# Mutating a minibinder against ATP synthase subunit delta

The target is ATP synthase subunit delta from Bdellovibrionales, or possibly one domain of it.

Target sequence: MRVSEISKRYAKALLAVAKQKGIHTQVHAELQALVKSFAGDVSVKNYFENPMIGSDQKIAAVKASLSGKGVSEEVVNTLVLLAEKNRFGVLEQISFAYRDLLDLEEGVTRGVVRSAQPLAADAQKDIEQKITKVLNKKIVLTYEQDPKLLGGIVATVGGWTFDDSIDTHLKKLNEELNRRAN

Starting binder: SEREIIEEAIELAKGFDKRSKRIILLGLAAGYIRIALEFLKKYEDKDGVVELFEEYLKERGEDLDEAVLEGEIAAKIAGLSEEEFEKKVEEI

Structure prediction before any mutation:
Amino acid sequence: MRVSEISKRYAKALLAVAKQKGIHTQVHAELQALVKSFAGDVSVKNYFENPMIGSDQKIAAVKASLSGKGVSEEVVNTLVLLAEKNRFGVLEQISFAYRDLLDLEEGVTRGVVRSAQPLAADAQKDIEQKITKVLNKKIVLTYEQDPKLLGGIVATVGGWTFDDSIDTHLKKLNEELNRRAN
Amino acid sequence: SEREIIEEAIELAKGFDKRSKRIILLGLAAGYIRIALEFLKKYEDKDGVVELFEEYLKERGEDLDEAVLEGEIAAKIAGLSEEEFEKKVEEI
Repeated sequence: MRVSEISKRYAKALLAVAKQKGIHTQVHAELQALVKSFAGDVSVKNYFENPMIGSDQKIAAVKASLSGKGVSEEVVNTLVLLAEKNRFGVLEQISFAYRDLLDLEEGVTRGVVRSAQPLAADAQKDIEQKITKVLNKKIVLTYEQDPKLLGGIVATVGGWTFDDSIDTHLKKLNEELNRRAN
Repeated sequence: SEREIIEEAIELAKGFDKRSKRIILLGLAAGYIRIALEFLKKYEDKDGVVELFEEYLKERGEDLDEAVLEGEIAAKIAGLSEEEFEKKVEEI
């Protein structure tokens, strides 16, 4: 089974179990925190991804690290299973797949806003309101800087593209000038 | 109700072999309980319920081995050992 397929299976299974207890939002937050800790510490990442370290040792480390920290049993059991199967490398992909499943259930549409310069908080709110009004859906936006843009923004949300870039405005102006010249 | 659906599925499963019971219980654990129950109700030959469930999964781009894997992962995430799950299958 490909890595993307197995990650989706873990995420589906975890979400199904978490929903039965009504903790699916809490589990999401816990996954995000664990991914951040795992990816943010090279020694932790190297330990759990080292095939020369036995599964029993990894299981013990998971249990010791999370003991008494209020992490859901289902999340602990997921990490134990990853240790047993030597699959710690897919933890981040599991977290992304879990988020995507939650978005689908809640009707959330996720999008990316690209801009040449970082956007101020007021500009971000304005963009969100405009896109929400046009799409009439719940949206969550990620903001990225794209130095290839001369200025303005390009947003891609749920298969829709909102292009307010300077490049596009210049193209439209040039076409208008050519039409009038004829 | 969910309880009534589960009780009905258990009653219909009494005549099934061990493998068919395991697949039905894994389907229940993975959240396919309504669909599994519909197949148990429609099916006169109880030995063929597994084949109907497999056809249902294939129409949705899933296969039976993947659904069983997902159910096994869900059981372990819920804290059931494989031995505990097999015991529950045999109790039916």

Every structure and binding outcome here is computed rather than measured.

## Round 1: I77G

I77G is predicted to weaken binding, so the starting design remains the current lead. Ile77, on binder helix 5, rests against the target's Ala13, Leu14, Val17 and Glu74 and makes a backbone hydrogen bond to target Asn77. With glycine, no reliable bound structure emerges, probably because a largely nonpolar patch loses its cover and the helix becomes more flexible.

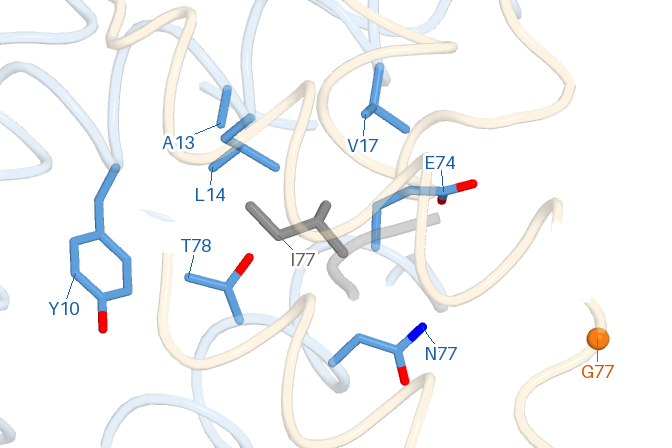
I77G overlaid on the lead's pose near target Ala13, Leu14 and Val17, with the old side chain gray, the new residue orange and target residues blue. Only one of the repeated predictions is pictured each time, with dashes for its possible hydrogen bonds; the description keeps to bonds found in a majority of the models.

## Round 2: A74S

With A74S, predicted binding is reduced. The binder's Ala74, also on helix 5, sets its methyl group against target Ala13, whereas the serine variant cannot be placed with confidence. A hydroxyl may be costly in a snug nonpolar contact, where it gives up water without gaining a partner.

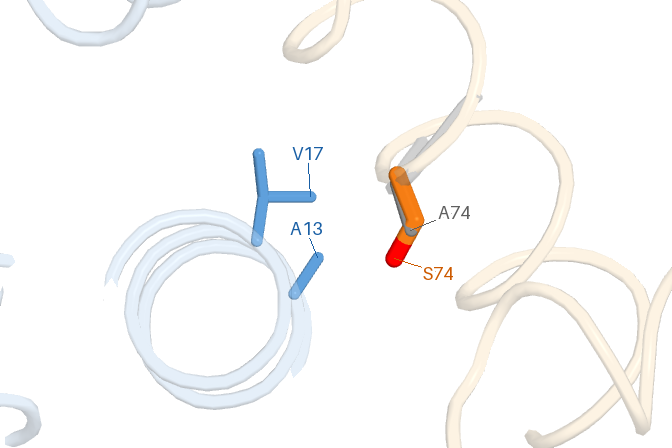
A74S beside target Ala13 and Val17.

## Round 3: E66R/E70K

The double mutation E66R/E70K reduces predicted binding. On helix 5 of the current lead, Glu66 forms a salt bridge with target Arg9, and Glu70 lies against target Lys12. The variant's binding mode is uncertain. Repulsion between positive charges is a likely cause, though the share of each mutation is unknown.

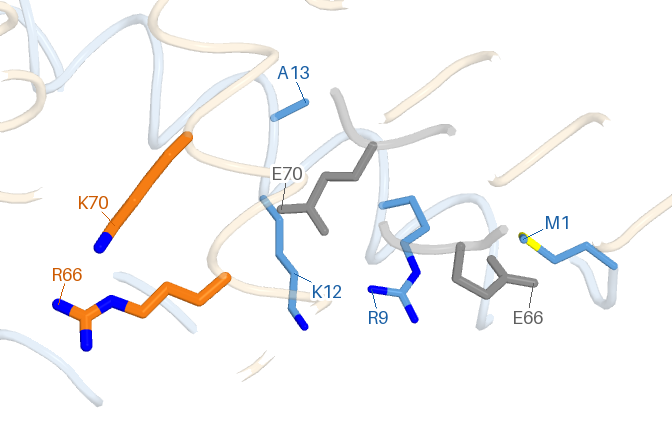
E66R/E70K overlaid on the lead's pose, with target Arg9, Lys12 and Ala13.

## Round 4: E62R

Predicted binding is reduced by E62R. Glu62 reaches from a binder loop to form a salt bridge with target Lys12. Arginine cannot supply that pairing, and the variant has no dependable modelled complex. This basic part of the target appears to suit an acidic neighbor.

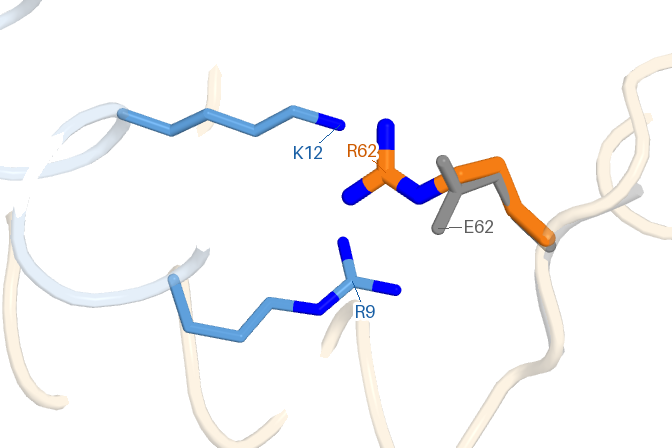
E62R superimposed on the lead's pose near target Arg9 and Lys12.

## Round 5: E66D

E66D leaves predicted binding essentially unchanged. Aspartate is one methylene shorter than glutamate, yet binder Asp66 keeps both the contact and the salt bridge with target Arg9. Charge seems to matter more here than exact reach. The current lead retains Glu66.

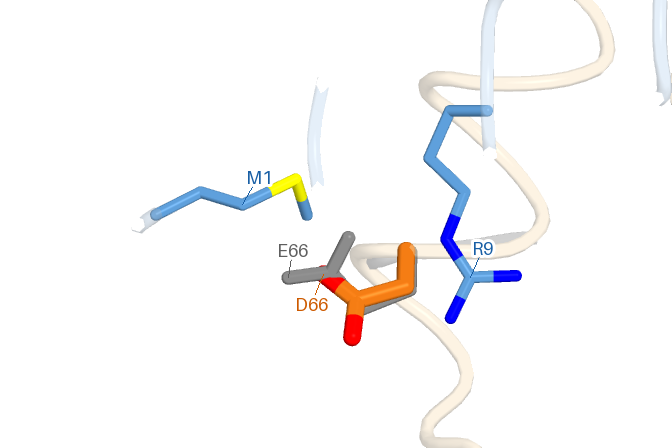
E66D with target Met1 and Arg9.

## Round 6: L69Y/I77K

Together, L69Y/I77K are predicted to weaken binding. Leu69, on binder helix 5, only grazes target Met1 and Ile6, while binder Ile77 covers the patch around target Leu14 and Val17. No trustworthy arrangement is found for the variant. Burying a lysine charge in that patch is a plausible penalty, but the tyrosine may contribute too.

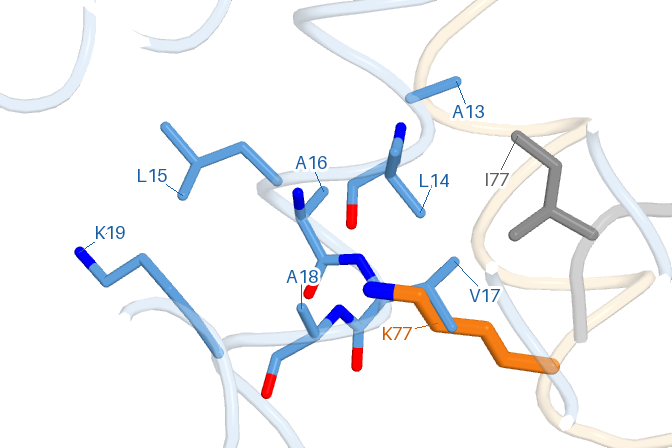
I77K overlaid on the lead's pose, near target Ala13, Leu14 and Val17.

## Round 7: E62W/E66N

E62W/E66N lowers predicted binding. Neutral side chains replace the binder glutamates that pair with target Lys12 and Arg9, and the variant's position on the target is unresolved. Lost charge attraction would fit rounds 4 and 5, although the bulk of tryptophan could also interfere.

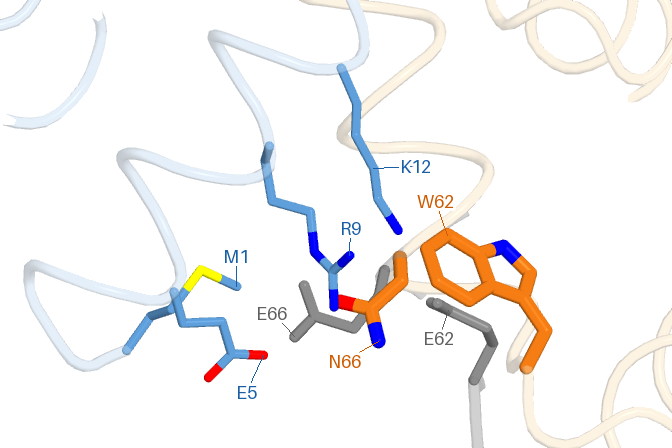
E62W/E66N with target Glu5, Arg9 and Lys12.

## Round 8: L69D/A75P

For L69D/A75P, predicted binding is reduced. Binder Leu69 is peripheral and Ala75 has no persistent target contact, yet the variant yields no convincing complex. Proline lacks the backbone hydrogen needed for helical hydrogen bonding, so it may distort helix 5. The effect of aspartate cannot be separated out.

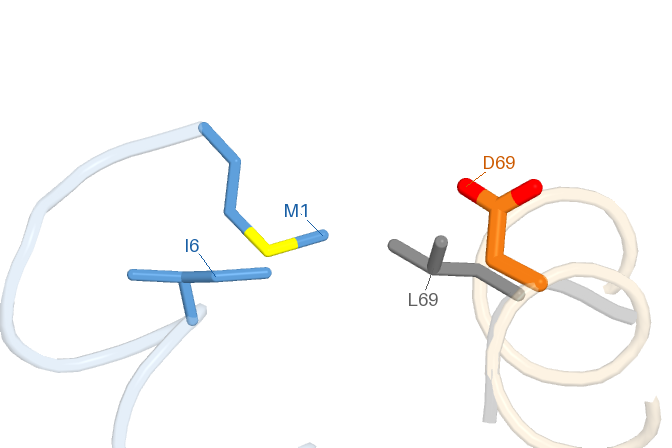
L69D superimposed on the lead's pose beside target Met1 and Ile6.

## Round 9: L69P/A78S

The pair L69P/A78S is predicted to weaken binding. In the current lead, Leu69 skims the target and Ala78 meets target Val17; the variant's contacts are too uncertain to read. Proline could disrupt helix 5, serine could be too polar beside valine, or both could matter.

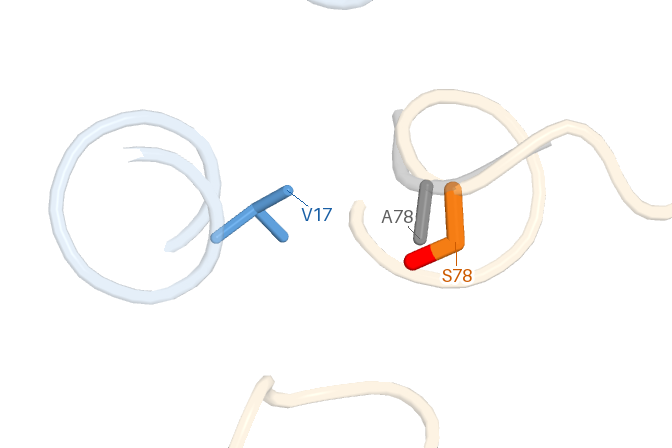
A78S next to target Val17.

## Round 10: I77H

Introducing I77H reduces predicted binding, and the starting design is still the current lead. The binder loses the branched hydrocarbon that fits against target Ala13, Leu14 and Val17, and its placement becomes unreliable. Histidine offers bulk but is flat and polar. Taken with I77G, this suggests that the site needs suitable shape and hydrophobicity as well as volume.

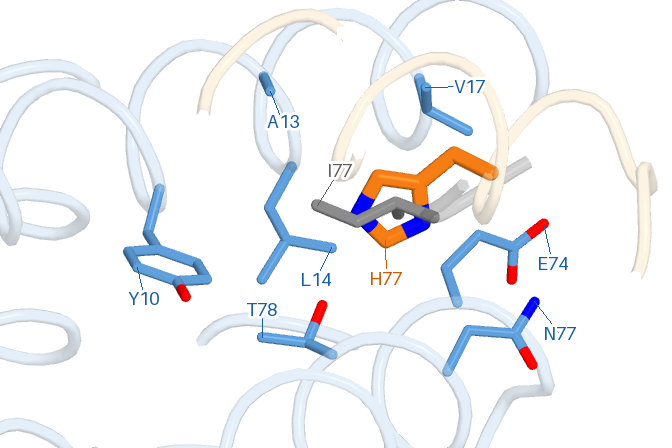
I77H among target Tyr10, Ala13, Leu14, Val17 and Asn77.

## Round 11: A36V

With A36V, predicted binding is greatly improved, and this variant becomes the current lead. Position 36 lies on binder helix 3, where neither alanine nor valine makes lasting contact with the target. Elsewhere, binder Glu70 gains a contact with target Arg9. The larger side chain might improve the binder's internal packing and help position helix 5, but the contacts alone do not explain so large a gain.

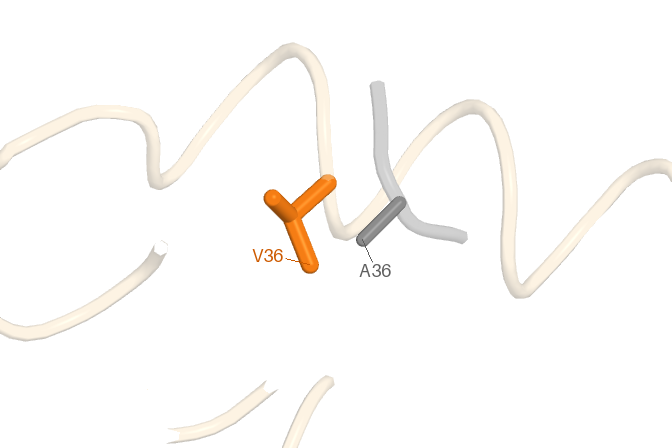
A36V, with no target residue near enough to be drawn.

## Round 12: L69E/E70Q

Adding L69E/E70Q is predicted to strengthen binding substantially, and both mutations join A36V in the current lead. Binder position 69 stays marginal: leucine brushes target Met1 and Arg9, and glutamate only Met1. Binder Gln70 keeps the contacts that Glu70 makes with target Arg9 and Lys12, and also reaches target Ala13. A neutral amide may settle beside that nonpolar residue more easily than a carboxylate, though this round alone cannot divide the credit.

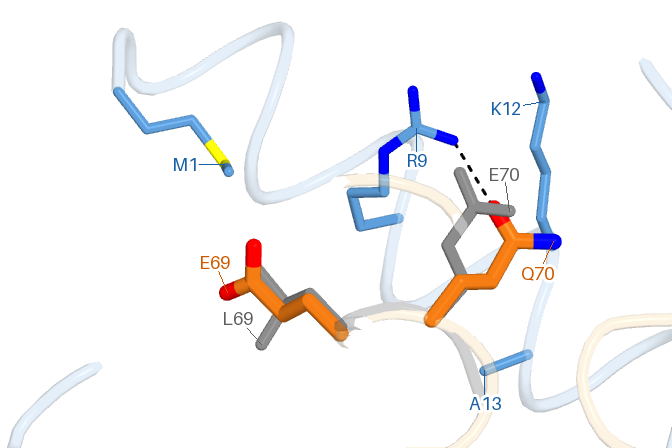
L69E/E70Q with target Met1, Arg9, Lys12 and Ala13.

## Round 13: Q70E

The reversion Q70E reduces predicted binding, so Gln70 stays. Binder Glu70 forms a salt bridge with target Lys12 and still touches Arg9, but loses the contact with target Ala13. An added salt bridge is not automatically a gain: stripping water from a charged group can cost more than the pairing returns, which may be the case here.

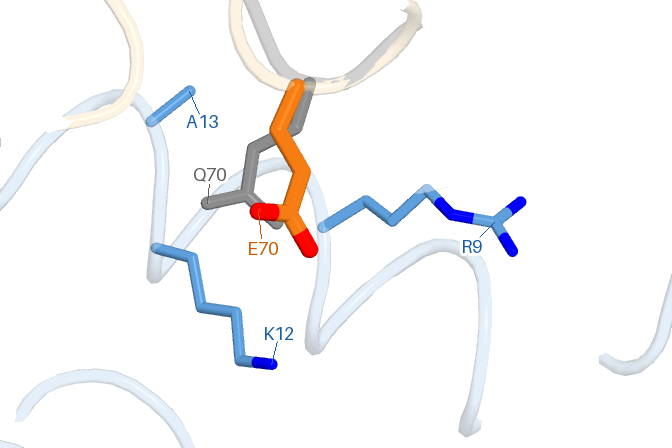
Q70E beside target Arg9, Lys12 and Ala13.

## Round 14: E69L

After the reversion E69L, predicted binding is about the same, and the current lead keeps Glu69. Where glutamate grazes target Met1, leucine lies against target Arg9. Meanwhile, binder Glu62 loses its salt bridge to target Lys12, and binder Gln70 and Ile77 lose contact with target Arg9 and Thr78, respectively. These shifts may offset one another. Because Gln70 does about as well with either neighbor, the gain in round 12 appears to come mainly from E70Q.

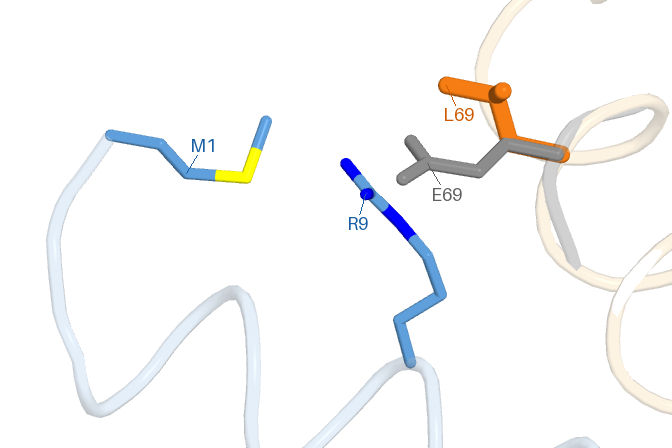
E69L with target Met1 and Arg9.

## Round 15: A74L/I77R

A74L/I77R is predicted to weaken binding severely and is not kept. In the current lead, Ala74 sits against target Ala13, while Ile77 contacts the target's Ala13, Leu14, Val17, Glu74 and Thr78. The variant has no well-defined bound arrangement. Leucine may crowd a space suited to alanine, and arginine would bring charge to a mostly nonpolar surface; either could be responsible.

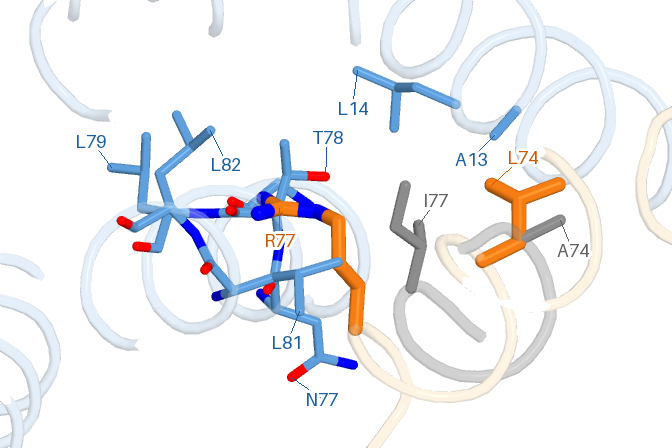
A74L/I77R overlaid on the lead's pose, with target Ala13, Leu14, Asn77, Thr78 and Leu81.

## Round 16: E2W

Predicted binding is sharply reduced by E2W, which is not carried forward. Glu2, on binder helix 1, lies along target Lys19 and forms a salt bridge with it. Trp2 instead contacts target Gln20, and binder Ile6 loses its own contact with that residue. The large ring probably displaces a useful neighbor in addition to removing the charge pair.

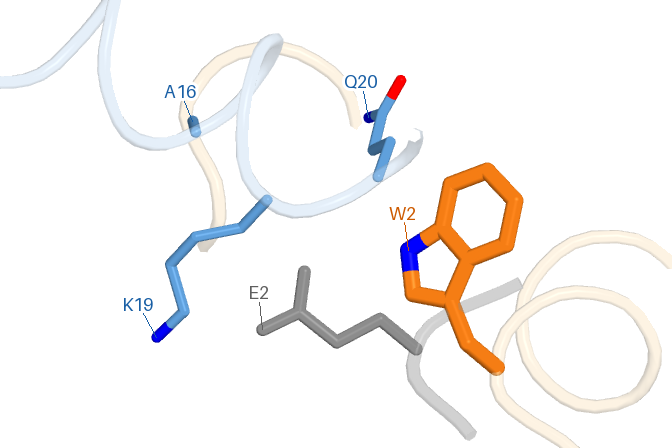
E2W near target Ala16, Lys19 and Gln20.

## The final design

The best design overall is the round 12 variant, A36V/L69E/E70Q. Its predicted binding is greatly improved over the start, and its interface is modelled with confidence.

Final sequence: SEREIIEEAIELAKGFDKRSKRIILLGLAAGYIRIVLEFLKKYEDKDGVVELFEEYLKERGEDLDEAVEQGEIAAKIAGLSEEEFEKKVEEI

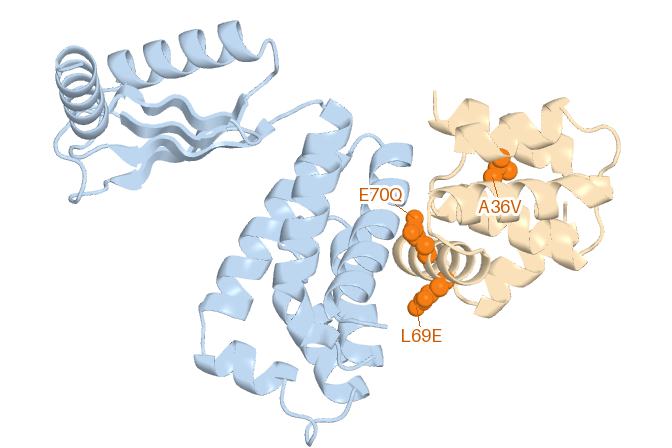
The whole final complex, with the target pale blue, the binder pale orange and the side chains that differ from the start as orange spheres.

## What this target wants from a binder

The predictions favor a nonpolar face on binder helix 5. Ile77 covers the patch around target Ala13, Leu14 and Val17, flanked by the binder's small Ala74 and Ala78. Binder Ile73 contacts the target's Arg9, Tyr10, Ala13 and Leu81. Binder Lys76 also meets Leu81, although it lies near the like charge of target Lys85. Neither of these last two binder positions is varied, so their preferences remain untested.

Around that face, the predictions favor acidic binder residues opposite basic target ones: Glu2 with Lys19, Glu62 with Lys12, and Glu66 or Asp66 with Arg9. Binder position 70, close to target Ala13, does better with neutral glutamine. Away from the interface, valine is favored over alanine at binder position 36, while the peripheral position 69 accepts leucine or glutamate.

The predictions disfavor glycine or histidine at binder position 77, serine at 74, arginine at 62 and tryptophan at 2. On the less direct evidence of paired mutations, they also argue against positive charge at 66, 70 or 77, extra bulk at 74, and proline within helix 5.